Side-chain swaps in a minibinder against a gluconate 2-dehydrogenase subunit 3 family protein

Target, a gluconate 2-dehydrogenase subunit 3 family protein from Mycobacteriaceae: MTNQKLTDQRELLFQALVPTEAANLVALMENIVPHKDPELRDIVFYTALCFDAGLATATALRTEVRALLKELDQQAVKNGAASFAAATAEIQKSLLTAIEGRPIFQQLVYATVSDFYNRHIVWQAIGYPGLAQRDGQGYINQGFDVLDWAEATV

Starting minibinder: SDFDLDLDEDDSNEEILLKSIVKISKGERDGDEEGIEEYLKKVAKAAKSKSFKKLLKTQIKKLEKSADKSPWEVKHLKKILKELLDFFDDLDDN

Modelled complex:
């Protein structure tokens, strides 16, 4: 059994997007909320999965998203990658920068940020003081606490 | 299934900011301008204006120097923080 089979099985959970589209959406969202911790990478996958569930009833949005993912895939192939998801981080960032002004991309940014930051594990990673004591999770030094928010005292 | 976004009287300024980021992002996604304005009024009641504005200014500067966040994430978060800051500035002028 190969790692590709495990990835394909996970992407079968998507309702509206086929596996290649799902992989491309996940890669797109990982560019919007980049992270180094594997646990937060799994959160981005869940963010994409929740977004896909909404596409089941939002036919116009689904069509626009599928068209965008196909365009990104075609441009990635022109740049020598097997797909957008398989492209290097530099190629992915370049292709997304080229479309960053499009309303559909802005919608994806809103959807990604609103879901990603609305999760308790992300809040724990940034040291949310109303939560139970952390046991040394890898992201406590990388979220808001590490980058921007830890010393937001008066 | 998601985190409770209602403001709690015991929330720190950081908790209020995090909840605001999520709530305002959802409102922008949905085009719910009235919902965003209603939420901003709740934030004003929950947060102390001077200390919350200082938090916002500090975090805007940290976002501008961030190496780990994407340019799209930074732009989006800064927009929210600036909208909050402008809202509180308007309250102080009134």
């Amino acid at each position: 059994m190969t790692n590709q089979k495990l990835t394909d099985q996970r992407e079968l959970l998507f309702q509206a997007l086929v596996p290649t589209e799902a992989a491309n959406l996940v890669a797109l969202m990982e560019n919007i909320v980049p992270h180094k911790d594997p646990e937060l990478r799994d959160i981005v996958f869940y963010t994409a999965l929740c977004f896909d569930a909404g596409l089941a009833t939002a036919t116009a949005l689904r069509t626009e998203v599928r068209a965008l993912l196909k365009e990104l895939d075609q441009q990635a192939v022109k740049n020598g990658a097997a797909s957008f998801a398989a492209a290097t981080a530099e190629i992915q960032k370049s292709l997304l920068t080229a479309i960053e002004g499009r309303p559909i991309f802005q919608q994806l940014v809103y959807a990604t940020v609103s879901d990603f930051y609305n999760r308790h594990i992300v809040w724990q990673a940034i040291g949310y003081p109303g939560l139970a004591q952390r046991d040394g999770q890898g992201y406590i030094n990388q979220g808001f606490d590490v980058l921007d928010w830890a010393e937001a005292t008066v | 299934s998601d985190f409770d976004l209602d403001l709690d009287e015991d929330d720190s300024n950081e908790e209020i900011l995090l909840k605001s980021i999520v709530k305002i992002s959802k409102g922008e996604r949905d085009g719910d301008e009235e919902g965003i304005e209603e939420y901003l009024k709740k934030v004003a009641k929950a947060a102390k204006s001077k200390s919350f504005k200082k938090l916002l200014k500090t975090q805007i500067k940290k976002l501008e120097k961030s190496a780990d966040k994407s340019p799209w994430e930074v732009k989006h978060l800064k927009k929210i923080l600036k909208e909050l800051l402008d809202f509180f500035d308007d309250l102080d002028d009134n």

All structures and binding outcomes here came from computed predictions, not measurements.

1. R29E was predicted to bind about as tightly as the starting design, which remained the reference for comparison. In helix 1 of the binder, Arg29 had rested against target Tyr110 and Ala111. Glu29 gave up Tyr110 but hydrogen-bonded to target Ser114 and, through its backbone, Gln107, apparently an even trade.

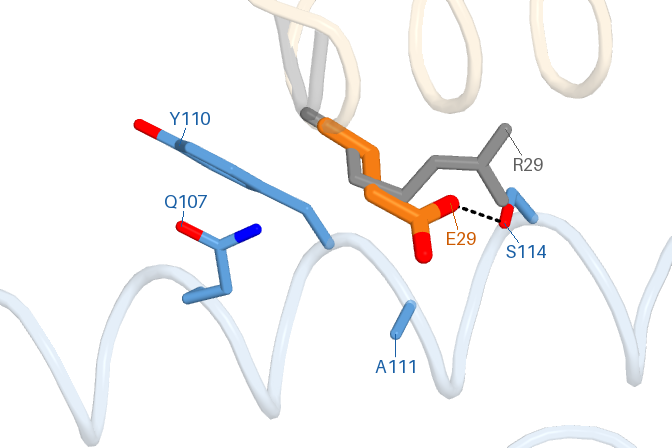
R29E near target Gln107, Tyr110, Ala111 and Ser114, with the old side chain gray, the new one orange and target residues blue. Throughout, dashed lines are the polar contacts of just the one model drawn; some don't hold up in repeat predictions, and the text doesn't count them.

2. With L55Y, the design was predicted to bind more tightly and became the reference. Neither side chain at this helix 3 position made a lasting target contact. Binder Ile21 newly reached target Tyr117, so the benefit may have been indirect.

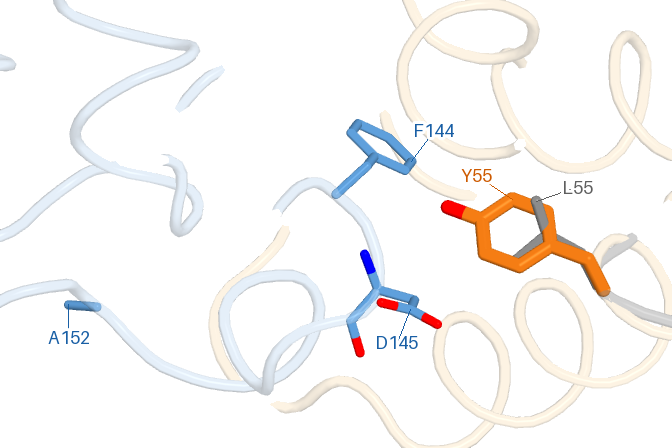
L55Y with target Phe144, Asp145 and Ala152.

3. F3Y with L17F was predicted to bind more weakly and was dropped. In the binder's opening loop, Tyr3 hydrogen-bonded to target His120 and reached Leu131, but lost Phe3's packing against Trp123. In helix 1, Phe17 touched target Trp149, where Leu17 had had no steady partner. The binder shifted, and the loss could not be assigned to either swap.

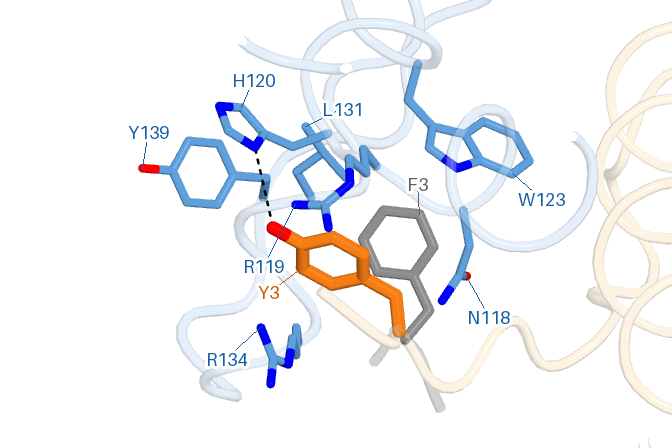
F3Y among target Asn118, Arg119, His120, Trp123 and Leu131.

4. V22Q was predicted to bind much more weakly, so the reference stood. Binder Val22, in helix 1, had packed against target Tyr117 and Asn118. Gln22 kept Asn118 but traded Tyr117 for Trp123 as the binder moved. A longer, polar side chain probably fitted poorly beside the Tyr117 ring.

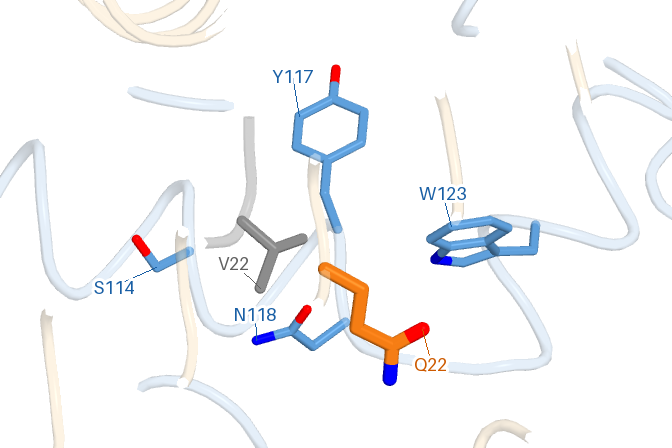
V22Q beside target Ser114, Tyr117, Asn118 and Trp123.

5. E15S plus L63Y left predicted binding essentially unchanged and was not kept. Binder Glu15 in helix 1 had only grazed target Trp123, and Ser15 made no steady contact. Neither did leucine or tyrosine at 63 in helix 3. Although the binder shifted, little contact was at stake at either position.

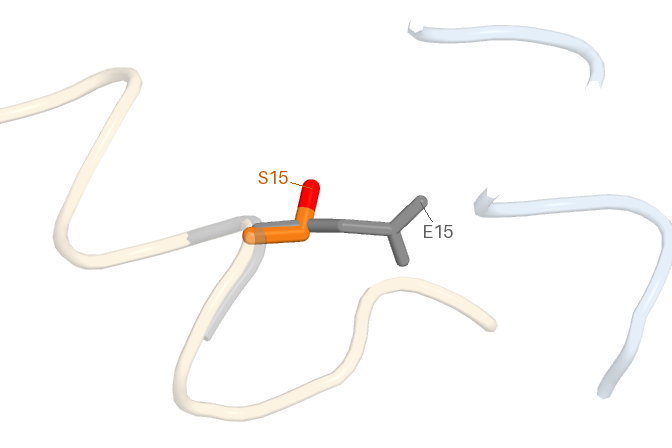
E15S, with the old binder overlaid on the new pose and no target residue near enough to draw.

6. Combining K26Y and K69R gave a design predicted to bind more weakly, and it was set aside. In helix 1, Tyr26 packed against target Ser114 and Asn118, which Lys26 had only brushed, and hydrogen-bonded to Asn118. The binder's loop residue 69 went from skimming target Pro34 and Tyr117 to resting on Phe144. These added contacts did not explain the decline.

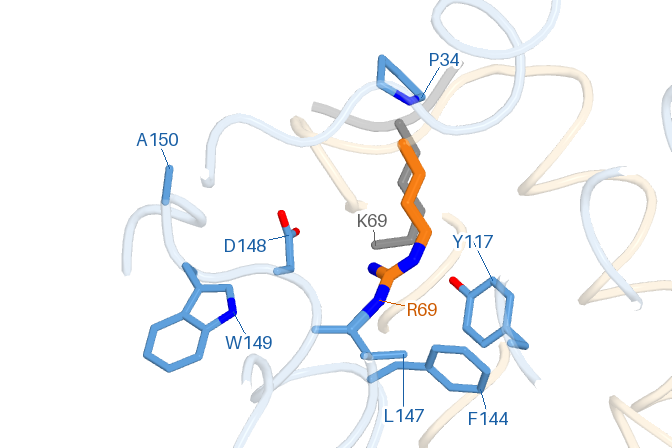
K69R near target Pro34, Tyr117, Phe144 and Trp149.

7. V22E was predicted to bind far more weakly and was discarded. Binder Glu22 held only target Asn118, losing Tyr117, and in the shifted complex binder Phe3 left target Arg119 and His120. Since neutral glutamine had also fared badly, losing valine's compact, nonpolar shape seemed a likelier cause than charge alone.

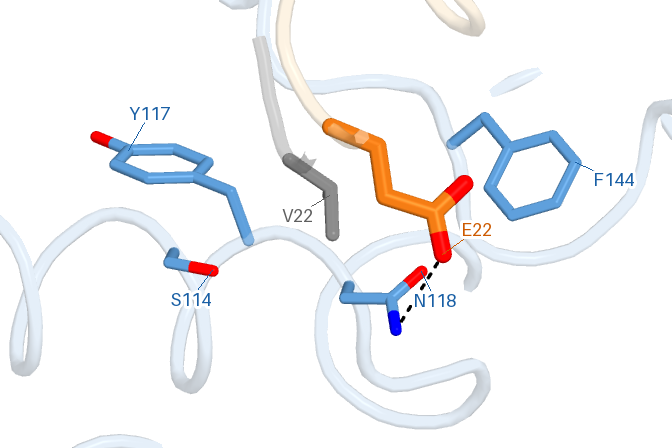
V22E beside target Ser114, Tyr117, Asn118 and Phe144.

8. The design carrying S25L and L77M was predicted to bind more weakly and went no further. In helix 1, Leu25 added target Tyr117 to serine's contact with Ser114, while Met77 in helix 4 settled against target Val113, which Leu77 had only grazed. The binder moved, and its Ile21 and Val22 both lost Tyr117, perhaps crowded out by the leucine.

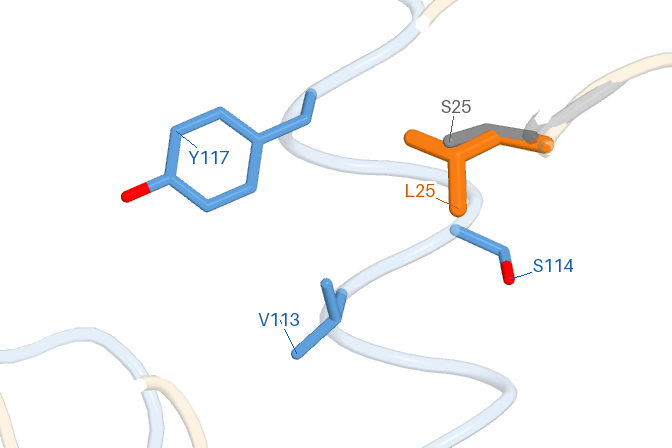
S25L near target Val113, Ser114 and Tyr117, with the old binder overlaid on the new pose.

9. K69M together with E73L was predicted to bind more tightly, making this the new reference. Binder Met69 packed against target Phe144 and Trp149, replacing lysine's glancing contacts. In helix 4, Glu73 had touched target Val33 and hydrogen-bonded to Tyr117, whereas Leu73 lay against Tyr117 and Trp149. Nonpolar side chains plausibly suited these aromatic rings better than charged ones, though neither swap was tested alone.

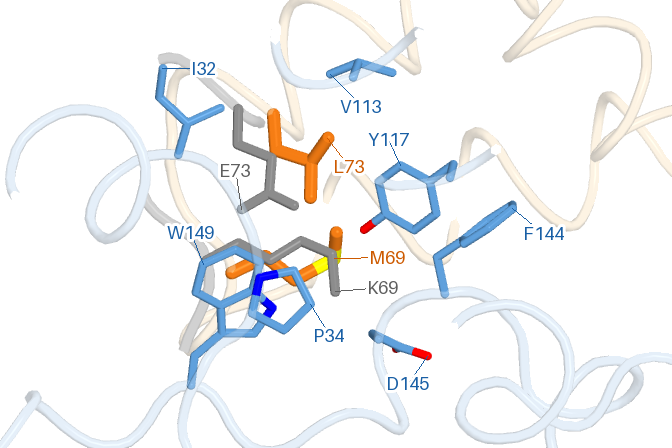
E73L and K69M near target Pro34, Tyr117, Phe144 and Trp149.

10. After L18E, the design was predicted to bind much more weakly, and leucine stayed. From helix 1, binder Leu18 had nestled among target Tyr117, Trp123, Ile126 and Tyr128. Glu18 retained only Trp123, and the binder shifted. Placing a carboxylate in this largely hydrophobic patch was probably costly.

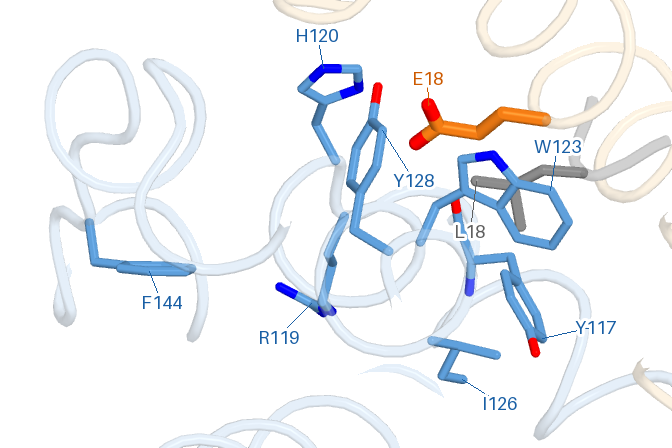
L18E among target Tyr117, Trp123, Ile126 and Tyr128.

11. S66H with H76W was also predicted to bind far more weakly and was rejected. Binder loop residue Ser66 had had no steady partner, while His66 hydrogen-bonded to the target backbone at Phe144, Asp145 and Val146. In helix 4, Trp76 kept histidine's partners, target Val109, Tyr110 and Val113. Binder Leu18 lost target Ile126, but the contacts hardly accounted for so large a drop.

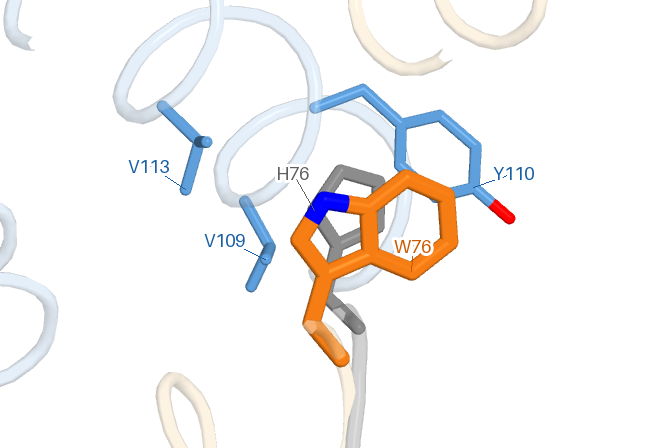
H76W against target Val109, Tyr110 and Val113.

12. Pairing V22K with W72H produced a design predicted to bind far more weakly, and neither was kept. Binder Trp72, in helix 4, had lain among target Asn31, Lys93, Leu96, Thr97, Glu100 and Phe105, hydrogen-bonding to Glu100. The variant could not be placed reliably. Histidine would presumably fill less of that site, but the loss of Val22 might have sufficed.

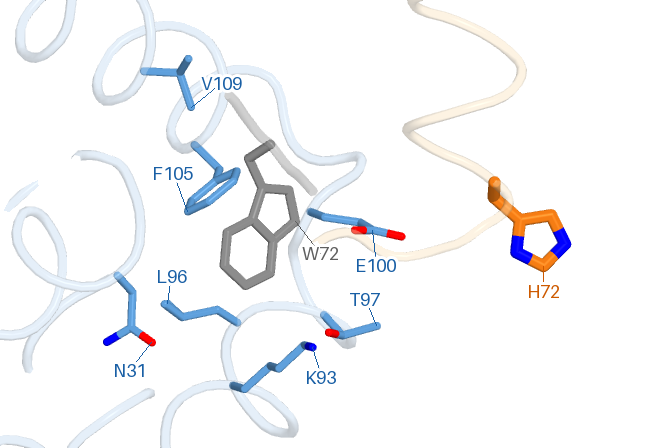
W72H overlaid on the earlier pose, near target Asn31, Leu96, Glu100 and Phe105.

13. V22T and K62H together were predicted to bind much more weakly, leaving the reference in place. Binder Thr22 kept target Asn118 but exchanged packing on Tyr117 for a hydrogen bond to its backbone. In helix 3, residue 62 moved its hydrogen bond from the backbone of target Gln142 to that of Asn141. Threonine resembles valine in shape, hinting that polarity itself was unwelcome at 22, although K62H may have contributed.

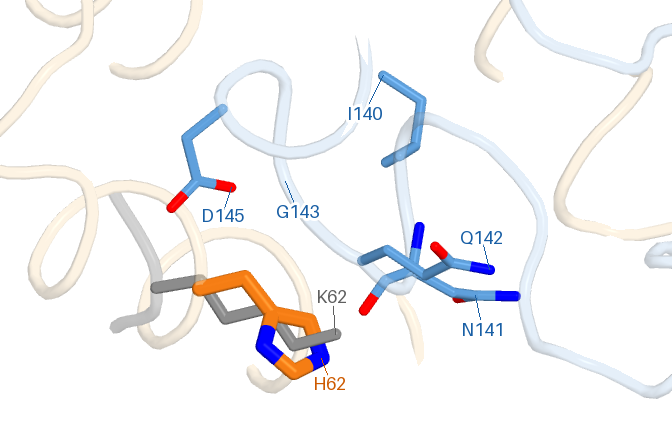
K62H near target Asn141, Gln142 and Asp145.

14. For L5F plus E15P, the design was predicted to bind far more weakly and was abandoned. Binder Leu5, in the opening loop, had skimmed target Asn118 and Trp123, and in this reference Glu15 had packed against and hydrogen-bonded to target Tyr128. No trustworthy placement emerged. Serine at 15 had been tolerated earlier, so proline may have disrupted helix 1, though Phe5 could not be ruled out.

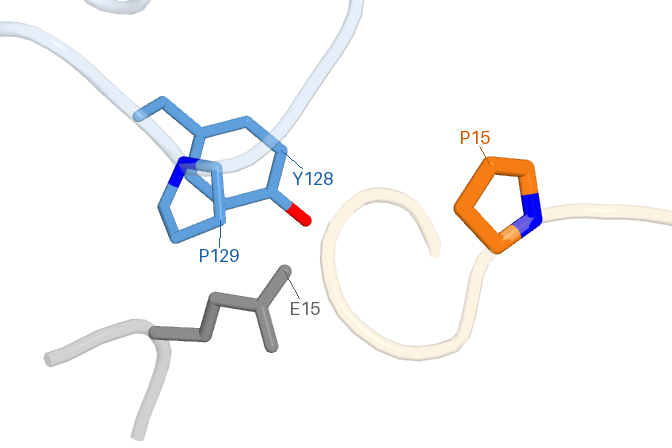
E15P overlaid on the earlier pose, beside target Tyr128 and Pro129.

15. L18R with H76N was predicted to bind much more weakly and was not carried forward. Binder Arg18 kept target Trp123 and hydrogen-bonded to Asn118, but lost Tyr117, Ile126 and Tyr128 as the binder shifted. Asn76 retained histidine's partners. Alongside L18E, this suggested that neither charge suited position 18, although Asn76 could have shared the blame.

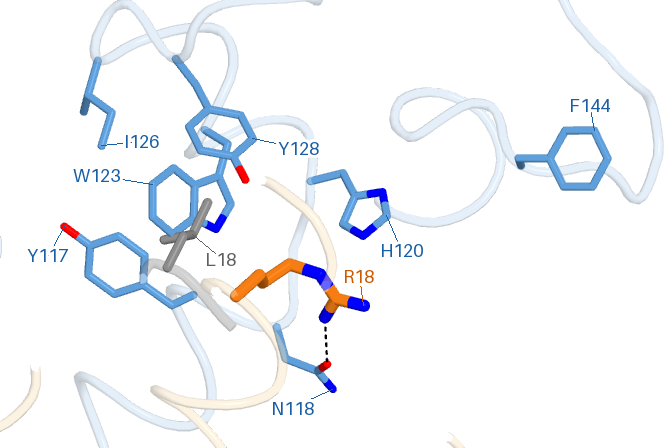
L18R among target Tyr117, Asn118, Trp123, Ile126 and Tyr128.

16. The design with D68E and L73H was predicted to bind more weakly, so the reference held. In the binder's loop, Glu68 packed against and made a backbone hydrogen bond to target Trp149, which Asp68 had only brushed. His73 kept leucine's partners and added hydrogen bonds to target Tyr117 and the Ile32 backbone. These bonds perhaps failed to repay the cost of shielding polar groups from water.

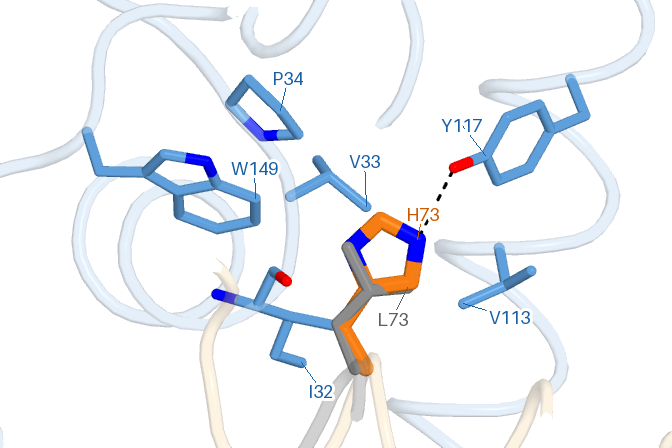
L73H near target Ile32, Tyr117 and Trp149.

17. S25D combined with K79R was predicted to bind far more weakly and was dropped. Binder Ser25 had touched target Val113 and Ser114, but Asp25 kept only Ser114. In helix 4, Arg79 hydrogen-bonded to target Tyr110, which lysine had only grazed. The binder moved, as it had with Leu25, so position 25 may have needed a small, neutral side chain, though neither swap there was tested alone.

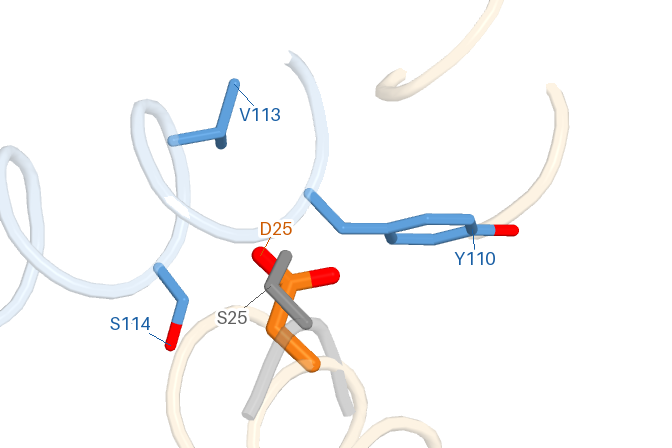
S25D beside target Tyr110, Val113 and Ser114.

18. E28M with R29E was predicted to bind more tightly and became the reference. In helix 1, Met28 packed against target Tyr110 as glutamate had, but without a charge. Glu29 kept arginine's contacts with target Tyr110 and Ala111 and again hydrogen-bonded to Ser114 and Gln107. The binder shifted, and its Lys62 formed a salt bridge with target Asp145. R29E alone had made little difference in the starting design, so the gain may have come from Met28, the pairing or the changed background.

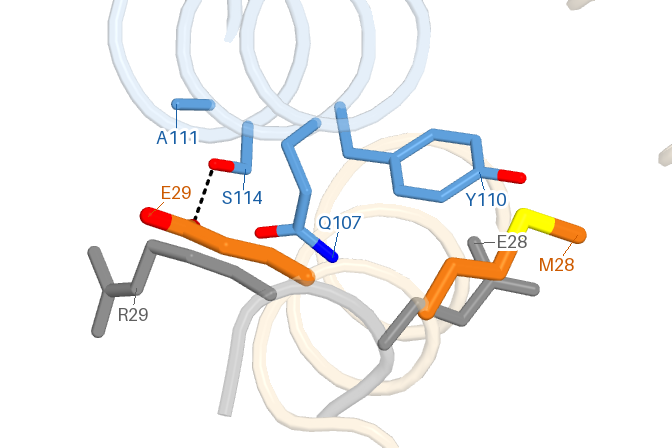
R29E and E28M near target Gln107, Tyr110, Ala111 and Ser114.

That design was the best overall. It carried E28M, R29E, L55Y, K69M and E73L and was predicted to bind far more tightly than the start, with a confidently modelled interface.

Final sequence: SDFDLDLDEDDSNEEILLKSIVKISKGMEDGDEEGIEEYLKKVAKAAKSKSFKKYLKTQIKKLEKSADMSPWLVKHLKKILKELLDFFDDLDDN

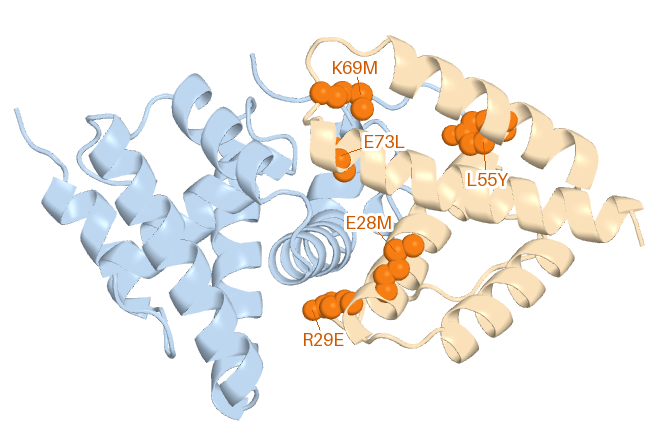
The whole final complex, with the target pale blue, the binder pale orange and side chains that differ from the start as orange spheres.

The predictions favored a hydrophobic face on binder helix 1, most clearly Leu18 against target Tyr117, Trp123 and Ile126, and compact Val22 against Tyr117 and Asn118. Small Ser25 fitted beside target Val113 and Ser114, while Met28 and Glu29 together suited the area around Tyr110. With less direct evidence, they favored keeping binder Phe3 on target His120 and Trp123, Trp72 near Leu96, Glu100 and Phe105, and His76 on Val109, Tyr110 and Val113. They preferred the nonpolar binder pair Met69 and Leu73, both finally resting on target Ala150, and Tyr55, despite its lack of steady target contact.

The predictions argued against charge at binder position 18 and polar side chains at 22, and more tentatively against bulk or charge at 25 and proline in helix 1. Extra hydrogen bonds often failed to improve predicted binding, so preserving the nonpolar packing looked like the first priority.